Designing a minibinder against a DUF4865 domain-containing protein

The starting design is a 65-residue minibinder that lays its third helix across the target, a DUF4865 domain-containing protein from Pseudomonadota, while its first helix adds charged contacts.

Target sequence: MIAMQYSLVFPADYDMTIIERRIRDKGPLLDGFPHLRFKAYLSARKDEIDFASPENLYAPFYLWDRPDGVSNFLTGPGFAQLTKDFGWPSVDIWLIWHSVVAVDVADARFASRHVEAISPYRDLTELKNESIRWAKSDSPKGALAVVVGFDPKGWRLERFQLWRSAPSPSDVADQIYRVGHVSEGPQA

Starting binder sequence: MTREEILEEFEEDRREYLEELRELRERFGPGPSQEEFERSLDYKMAENFFYEGLDGFLAKLEAVS

The predicted pose of the binder on its target:
Amino acid sequence: MIAMQYSLVFPADYDMTIIERRIRDKGPLLDGFPHLRFKAYLSARKDEIDFASPENLYAPFYLWDRPDGVSNFLTGPGFAQLTKDFGWPSVDIWLIWHSVVAVDVADARFASRHVEAISPYRDLTELKNESIRWAKSDSPKGALAVVVGFDPKGWRLERFQLWRSAPSPSDVADQIYRVGHVSEGPQA
Amino acid sequence: MTREEILEEFEEDRREYLEELRELRERFGPGPSQEEFERSLDYKMAENFFYEGLDGFLAKLEAVS
Repeated sequence: MIAMQYSLVFPADYDMTIIERRIRDKGPLLDGFPHLRFKAYLSARKDEIDFASPENLYAPFYLWDRPDGVSNFLTGPGFAQLTKDFGWPSVDIWLIWHSVVAVDVADARFASRHVEAISPYRDLTELKNESIRWAKSDSPKGALAVVVGFDPKGWRLERFQLWRSAPSPSDVADQIYRVGHVSEGPQA
Repeated sequence: MTREEILEEFEEDRREYLEELRELRERFGPGPSQEEFERSLDYKMAENFFYEGLDGFLAKLEAVS
């Protein structure tokens, strides 16, 4: 499995409800996409009351069953058009140390993301084991998805969760999102 | 889904997209050029969602071929 995310930043005065409506109306069109475990259509708003984002964002998060899913998406017409409209983005790629996805993941309404640096020469076996213990702990309990990924290019660790209810803003997230839709691929 | 059903869904999505562009153009106003409209965030987001839906339709068509 491999995770992928890119982020589009919108002006502070952009009406983000337009993005939320389009997600609701168009998100289901990607349901059943090959090799997709899920795509969470994430948005964040600077004017959120309890978990204001630093930026207005549209930042879909993808969990792929195979690396082929990433390659097929990035070479497709959707990503090609995105780059024409918004420029050449950084695309975050996360190798998966652990993932759990609930049967009812499509009920998600919120997401939380935490990214931390991996210190040079950190014991990676122990870090992986600690991260799996965290994923099984009470901290993400009740999450509809728990994803632990790492990026050896940038030496970063990611903890990503999908939630039915708003997560506590104090607890560990760098970013909280609203989930407008969850697309799932053809699961056996 | 059959190939015909997939194509019908695509045509409906395309019609909705073209109608959305017409409505956005009308709200954008008569003063700015078409080129200025096509650079707007509203136009770009409508277009982005349409092409992402196209990825889905192409994948469905491949699966039934």

Binder L41, M45 and F49 meet a largely hydrophobic surface that includes target F10, I19, I23, Y58 and F86. Further along, binder Y51, L54, D55 and L58 gather around target P77. From the first helix, binder D13 and E16 form salt bridges with target K26, and binder E20 with target R22.

All structures and binding changes described here are a model's predictions, not laboratory observations. Each mutant is made from and compared with the baseline, the best design so far.

1. Q: What happens on changing binder K to R at position 44? A: Predicted affinity is about the same. Like lysine, arginine hydrogen-bonds to the backbone of target D85 and lies against target D85 and F86, so one long, positive side chain seems able to stand in for the other. The baseline keeps lysine.

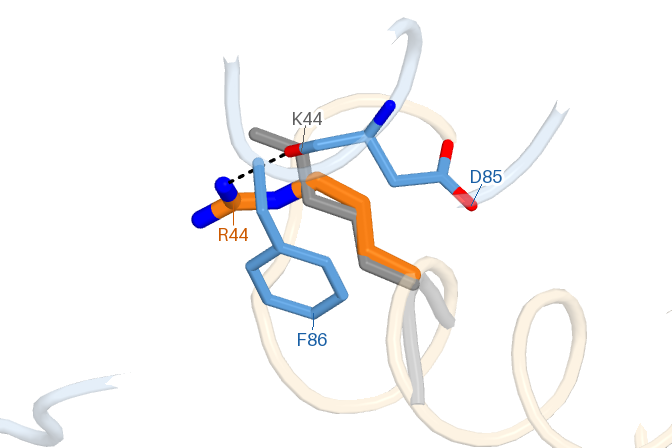
K to R at position 44 beside target D85 and F86, with the old side chain gray, the new one orange and target residues blue. Each close-up shows one of several predicted models, with close polar atoms joined by dashes; some don't hold up in repeat predictions, and the text doesn't count them.

2. Q: How does K to L at position 60 fare? A: The mutant is level with the baseline by the score and is not kept. Lysine only grazes target L29 and D31, and leucine finds no lasting contact, which suggests there is little here to lose.

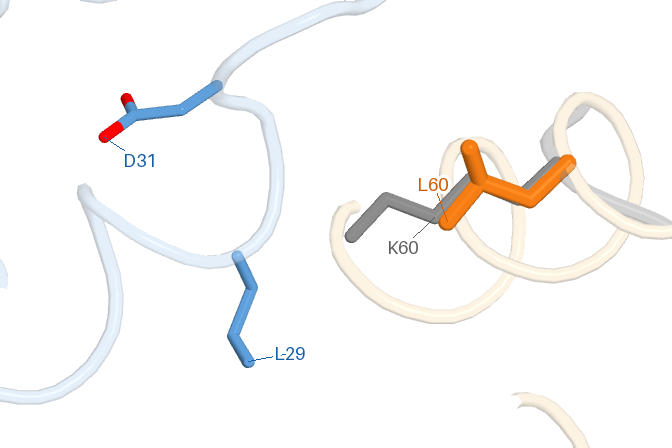
K to L at position 60, with target L29 and D31.

3. Q: What about L to K at position 58? A: Predicted affinity hardly moves. Both side chains rest against target P77, presumably because the hydrocarbon stem of lysine can do the work of leucine. Leucine stays.

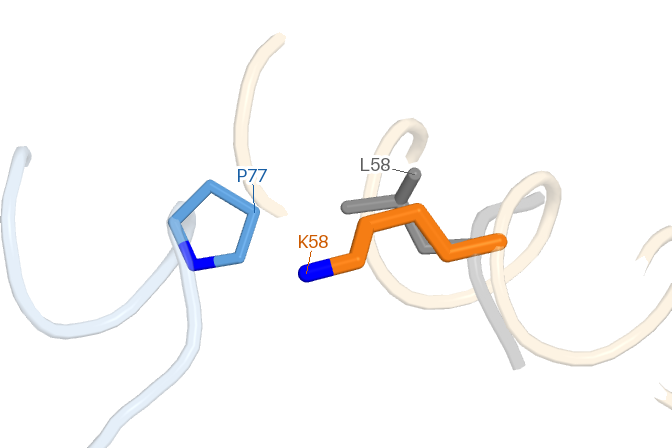
L to K at position 58, with target P77.

4. Q: What does K to Q at position 60 do? A: By the score, it makes no real difference, and the baseline stands. Glutamine brushes target L29, where lysine brushes both L29 and D31. With charged, hydrophobic and neutral polar residues faring alike, this position looks peripheral.

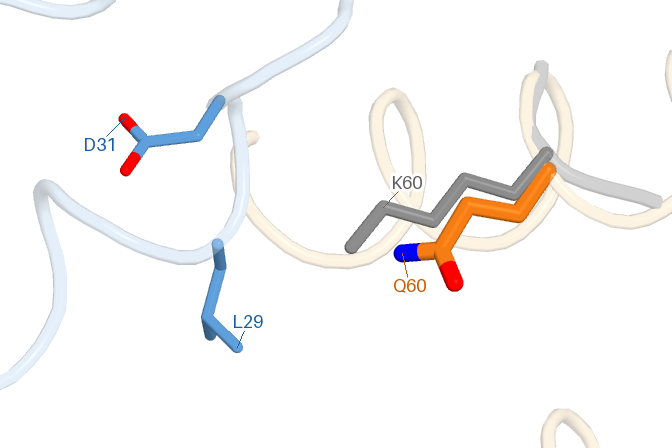
K to Q at position 60, with target L29 and D31.

5. Q: What follows from Y to E at position 51? A: Predicted affinity is far lower, and the replacement is dropped. Tyrosine lies against target P77 and Q81, whereas the mutant cannot be placed reliably on the target. Aromatic rings pack well against proline, and a smaller, charged side chain probably cannot supply that surface.

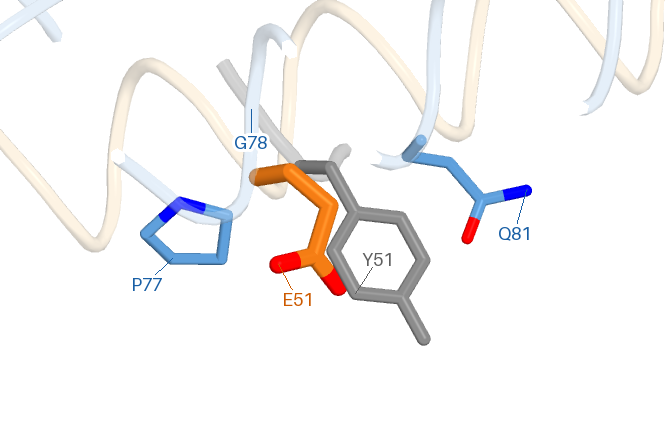
Y to E at position 51, with target P77, G78 and Q81.

6. Q: How does the design respond to M to Y at position 45? A: The mutant is inferior by the score, so methionine remains. Methionine fits among target F10, I19 and F86, but with tyrosine the model finds no dependable binding arrangement. A plausible reading is that this hydrophobic spot accepts a flexible chain more readily than a rigid ring with a polar tip.

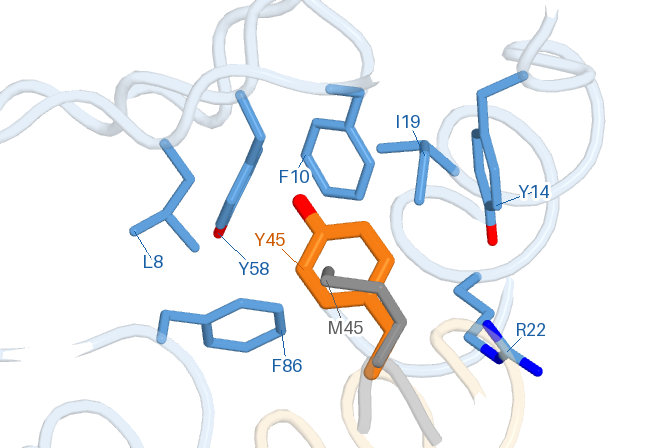
M to Y at position 45, with target residues including F10, I19 and F86.

7. Q: What comes of D to Q at position 13? A: Predicted affinity is essentially unchanged, and the baseline holds. Glutamine keeps the contact with target L29 but gives up the salt bridge to target K26. That bridge may be worth little, or new packing elsewhere may offset its loss: binder F49 reaches target Y41, and binder E52 reaches target L30 and F73.

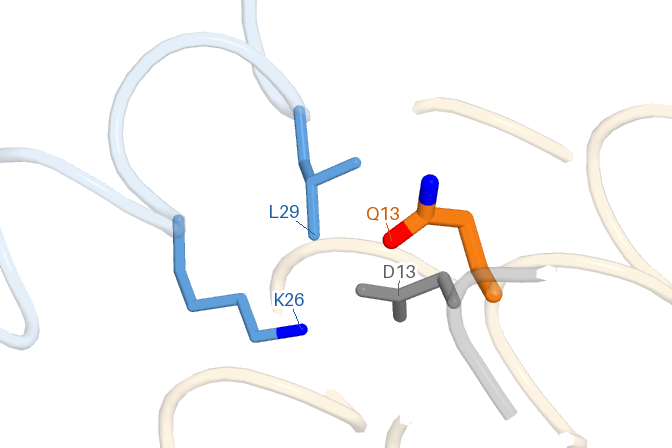
D to Q at position 13, with target K26 and L29.

8. Q: And L to P at position 58? A: This mutant has lower predicted affinity and is set aside. Position 58 and binder L54 both lose target P77, while binder F57 and A59 lose target L29 and F33 respectively, despite some gains elsewhere. Since lysine is tolerated here, the likely cause is that proline, lacking a backbone amide hydrogen, distorts the helix.

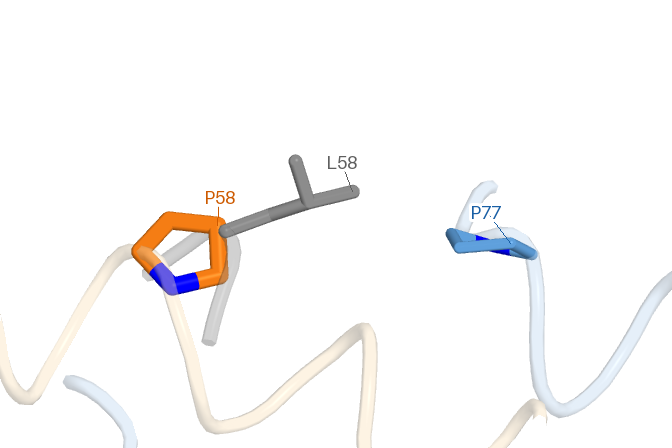
L to P at position 58, with target P77.

9. Q: Where does K to H at position 44 leave the design? A: It is inferior by the score, and lysine stays. Histidine makes the same contacts with target D85 and F86, so these do not explain the result. Elsewhere, binder D42 loses a backbone hydrogen bond with target R22. The length and positive charge shared by lysine and arginine may matter beside the acidic target D85.

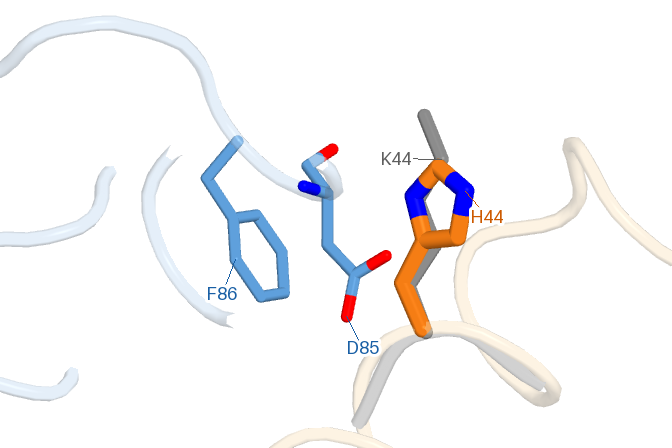
K to H at position 44, with target D85 and F86.

10. Q: What is the effect of E to Y at position 47? A: Predicted affinity is lower, so glutamate is retained. Glutamate hydrogen-bonds to and rests against target Q81, although it sits near the like charge of target D85. Tyrosine removes that charge, but the modelled complex is too uncertain to show its contacts. The bulky ring may fit poorly.

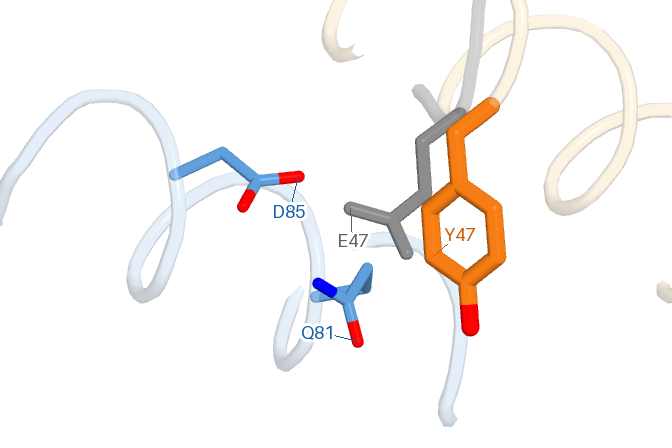
E to Y at position 47, with target Q81 and D85.

11. Q: How does D to E at position 42 compare? A: The two are comparable by the score, and aspartate stays. Aspartate has a hydrogen bond with target Y14 and a backbone hydrogen bond with target R22, while glutamate only skims these residues and target I18. Those bonds appear dispensable, though a new contact between binder M45 and target R22 may compensate.

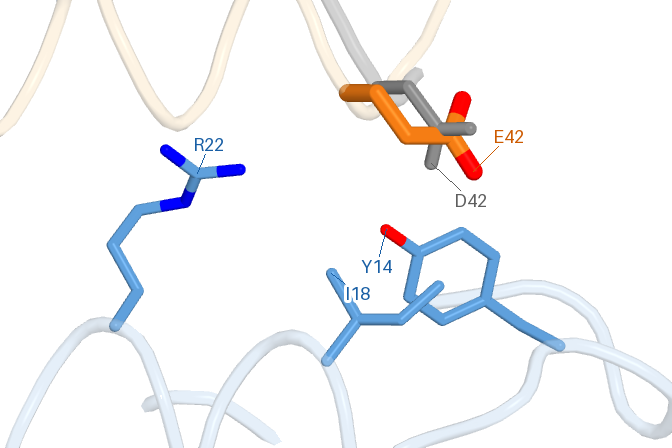
D to E at position 42, with target Y14, I18 and R22.

12. Q: What happens with N to L at position 48? A: Predicted affinity is higher, and this mutant becomes the baseline. Asparagine touches target L82, and leucine also reaches target Y58 and F86. A nonpolar side chain of similar size probably suits these hydrophobic neighbours better than an amide that needs hydrogen-bond partners. Binder E52 also shifts its hydrogen bond from target Y62 to target Y6.

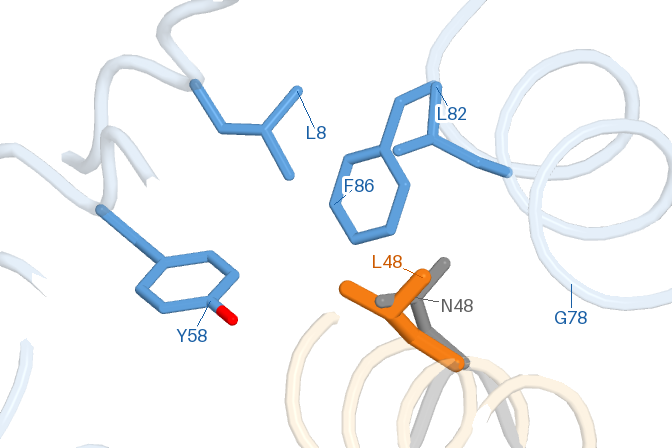
N to L at position 48, with target residues including Y58, L82 and F86.

13. Q: With binder L48 in place, what does E to D at position 20 do? A: It leaves predicted affinity much as it was and is not carried forward. The shorter acid still forms the salt bridge with target R22, so either length seems to serve.

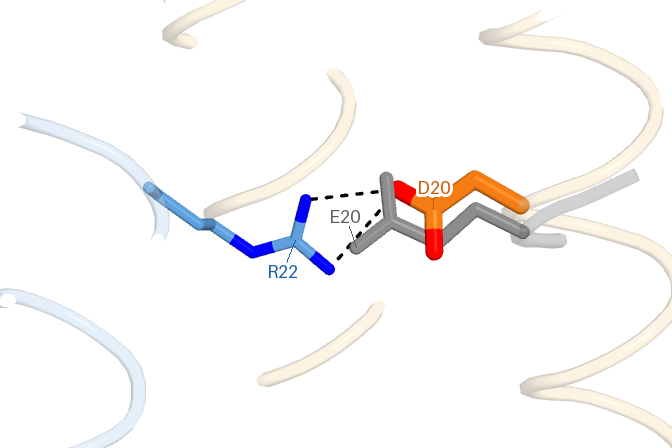
E to D at position 20, with target R22.

14. Q: How does G to L at position 56 fare? A: The mutant is superior by the score and takes over as the baseline. Glycine scarcely reaches target L29 and L30, whereas leucine settles against target L30 and F33, apparently covering hydrophobic surface left open before. Binder D42, M45 and F49 gain contacts with target I18, Y58 and L30 respectively. The improvement comes even though binder D13 and E16 lose their salt bridges to target K26 and binder L48 loses target F86.

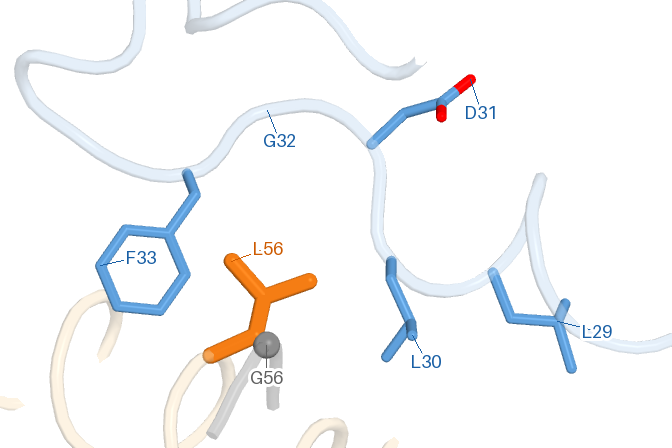
G to L at position 56, with target residues including L29, L30 and F33.

15. Q: What results from E to H at position 47? A: Predicted affinity is lower, and glutamate stays. Histidine keeps the hydrogen bond and packing with target Q81 and exchanges the like-charge approach to target D85 for a hydrogen bond. These contacts look favorable and do not explain the loss. Taken with tyrosine, the result hints that rings suit this position poorly.

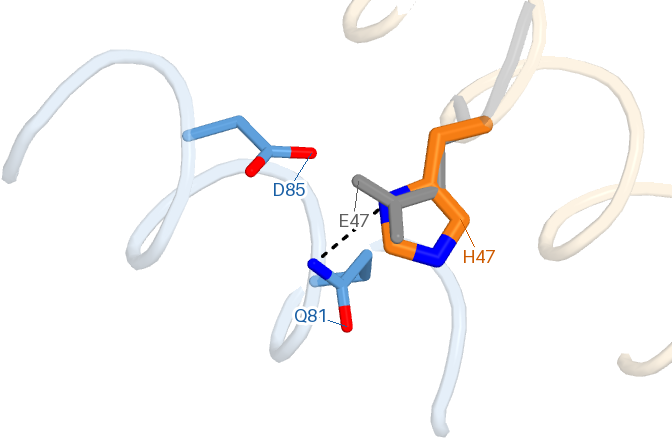
E to H at position 47, with target Q81 and D85.

The best design overall is mutant 14, which combines N to L at position 48 with G to L at position 56. Its predicted affinity is far higher than that of the starting design, and its interface is modelled with confidence.

Final binder sequence: MTREEILEEFEEDRREYLEELRELRERFGPGPSQEEFERSLDYKMAELFFYEGLDLFLAKLEAVS

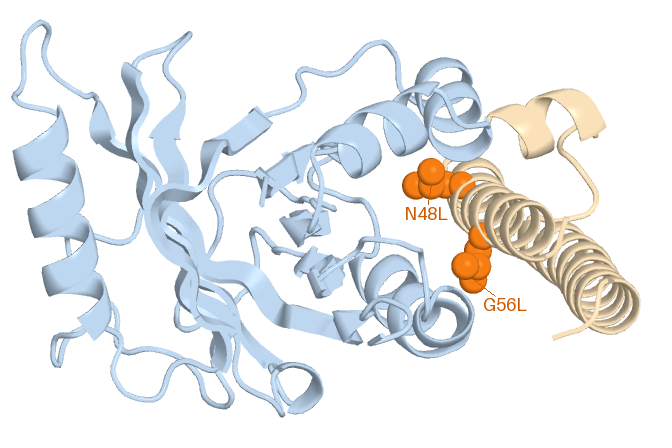
The whole final complex, with the target pale blue, the binder pale orange and the replaced side chains, binder L48 and L56, as orange spheres.

What, then, does this target want from a binder? The predictions favor a helix that covers its hydrophobic surface, with leucine at position 48 against target Y58 and L82, and leucine at 56 against target L30 and F33. They also favor keeping a flexible methionine at 45, tyrosine at 51 against target P77, a long positive side chain at 44, and glutamate at 47 beside target Q81. Binder L41 and F49 add packing and binder E52 pairs with target K39, although no mutant tests them directly.

Binder positions 13, 20, 42 and 60 tolerate the replacements tried, and 58 accepts lysine. The predictions argue against proline at 58, tyrosine at 45, histidine at 44, tyrosine or histidine at 47 and, most strongly, glutamate in place of the aromatic ring at 51.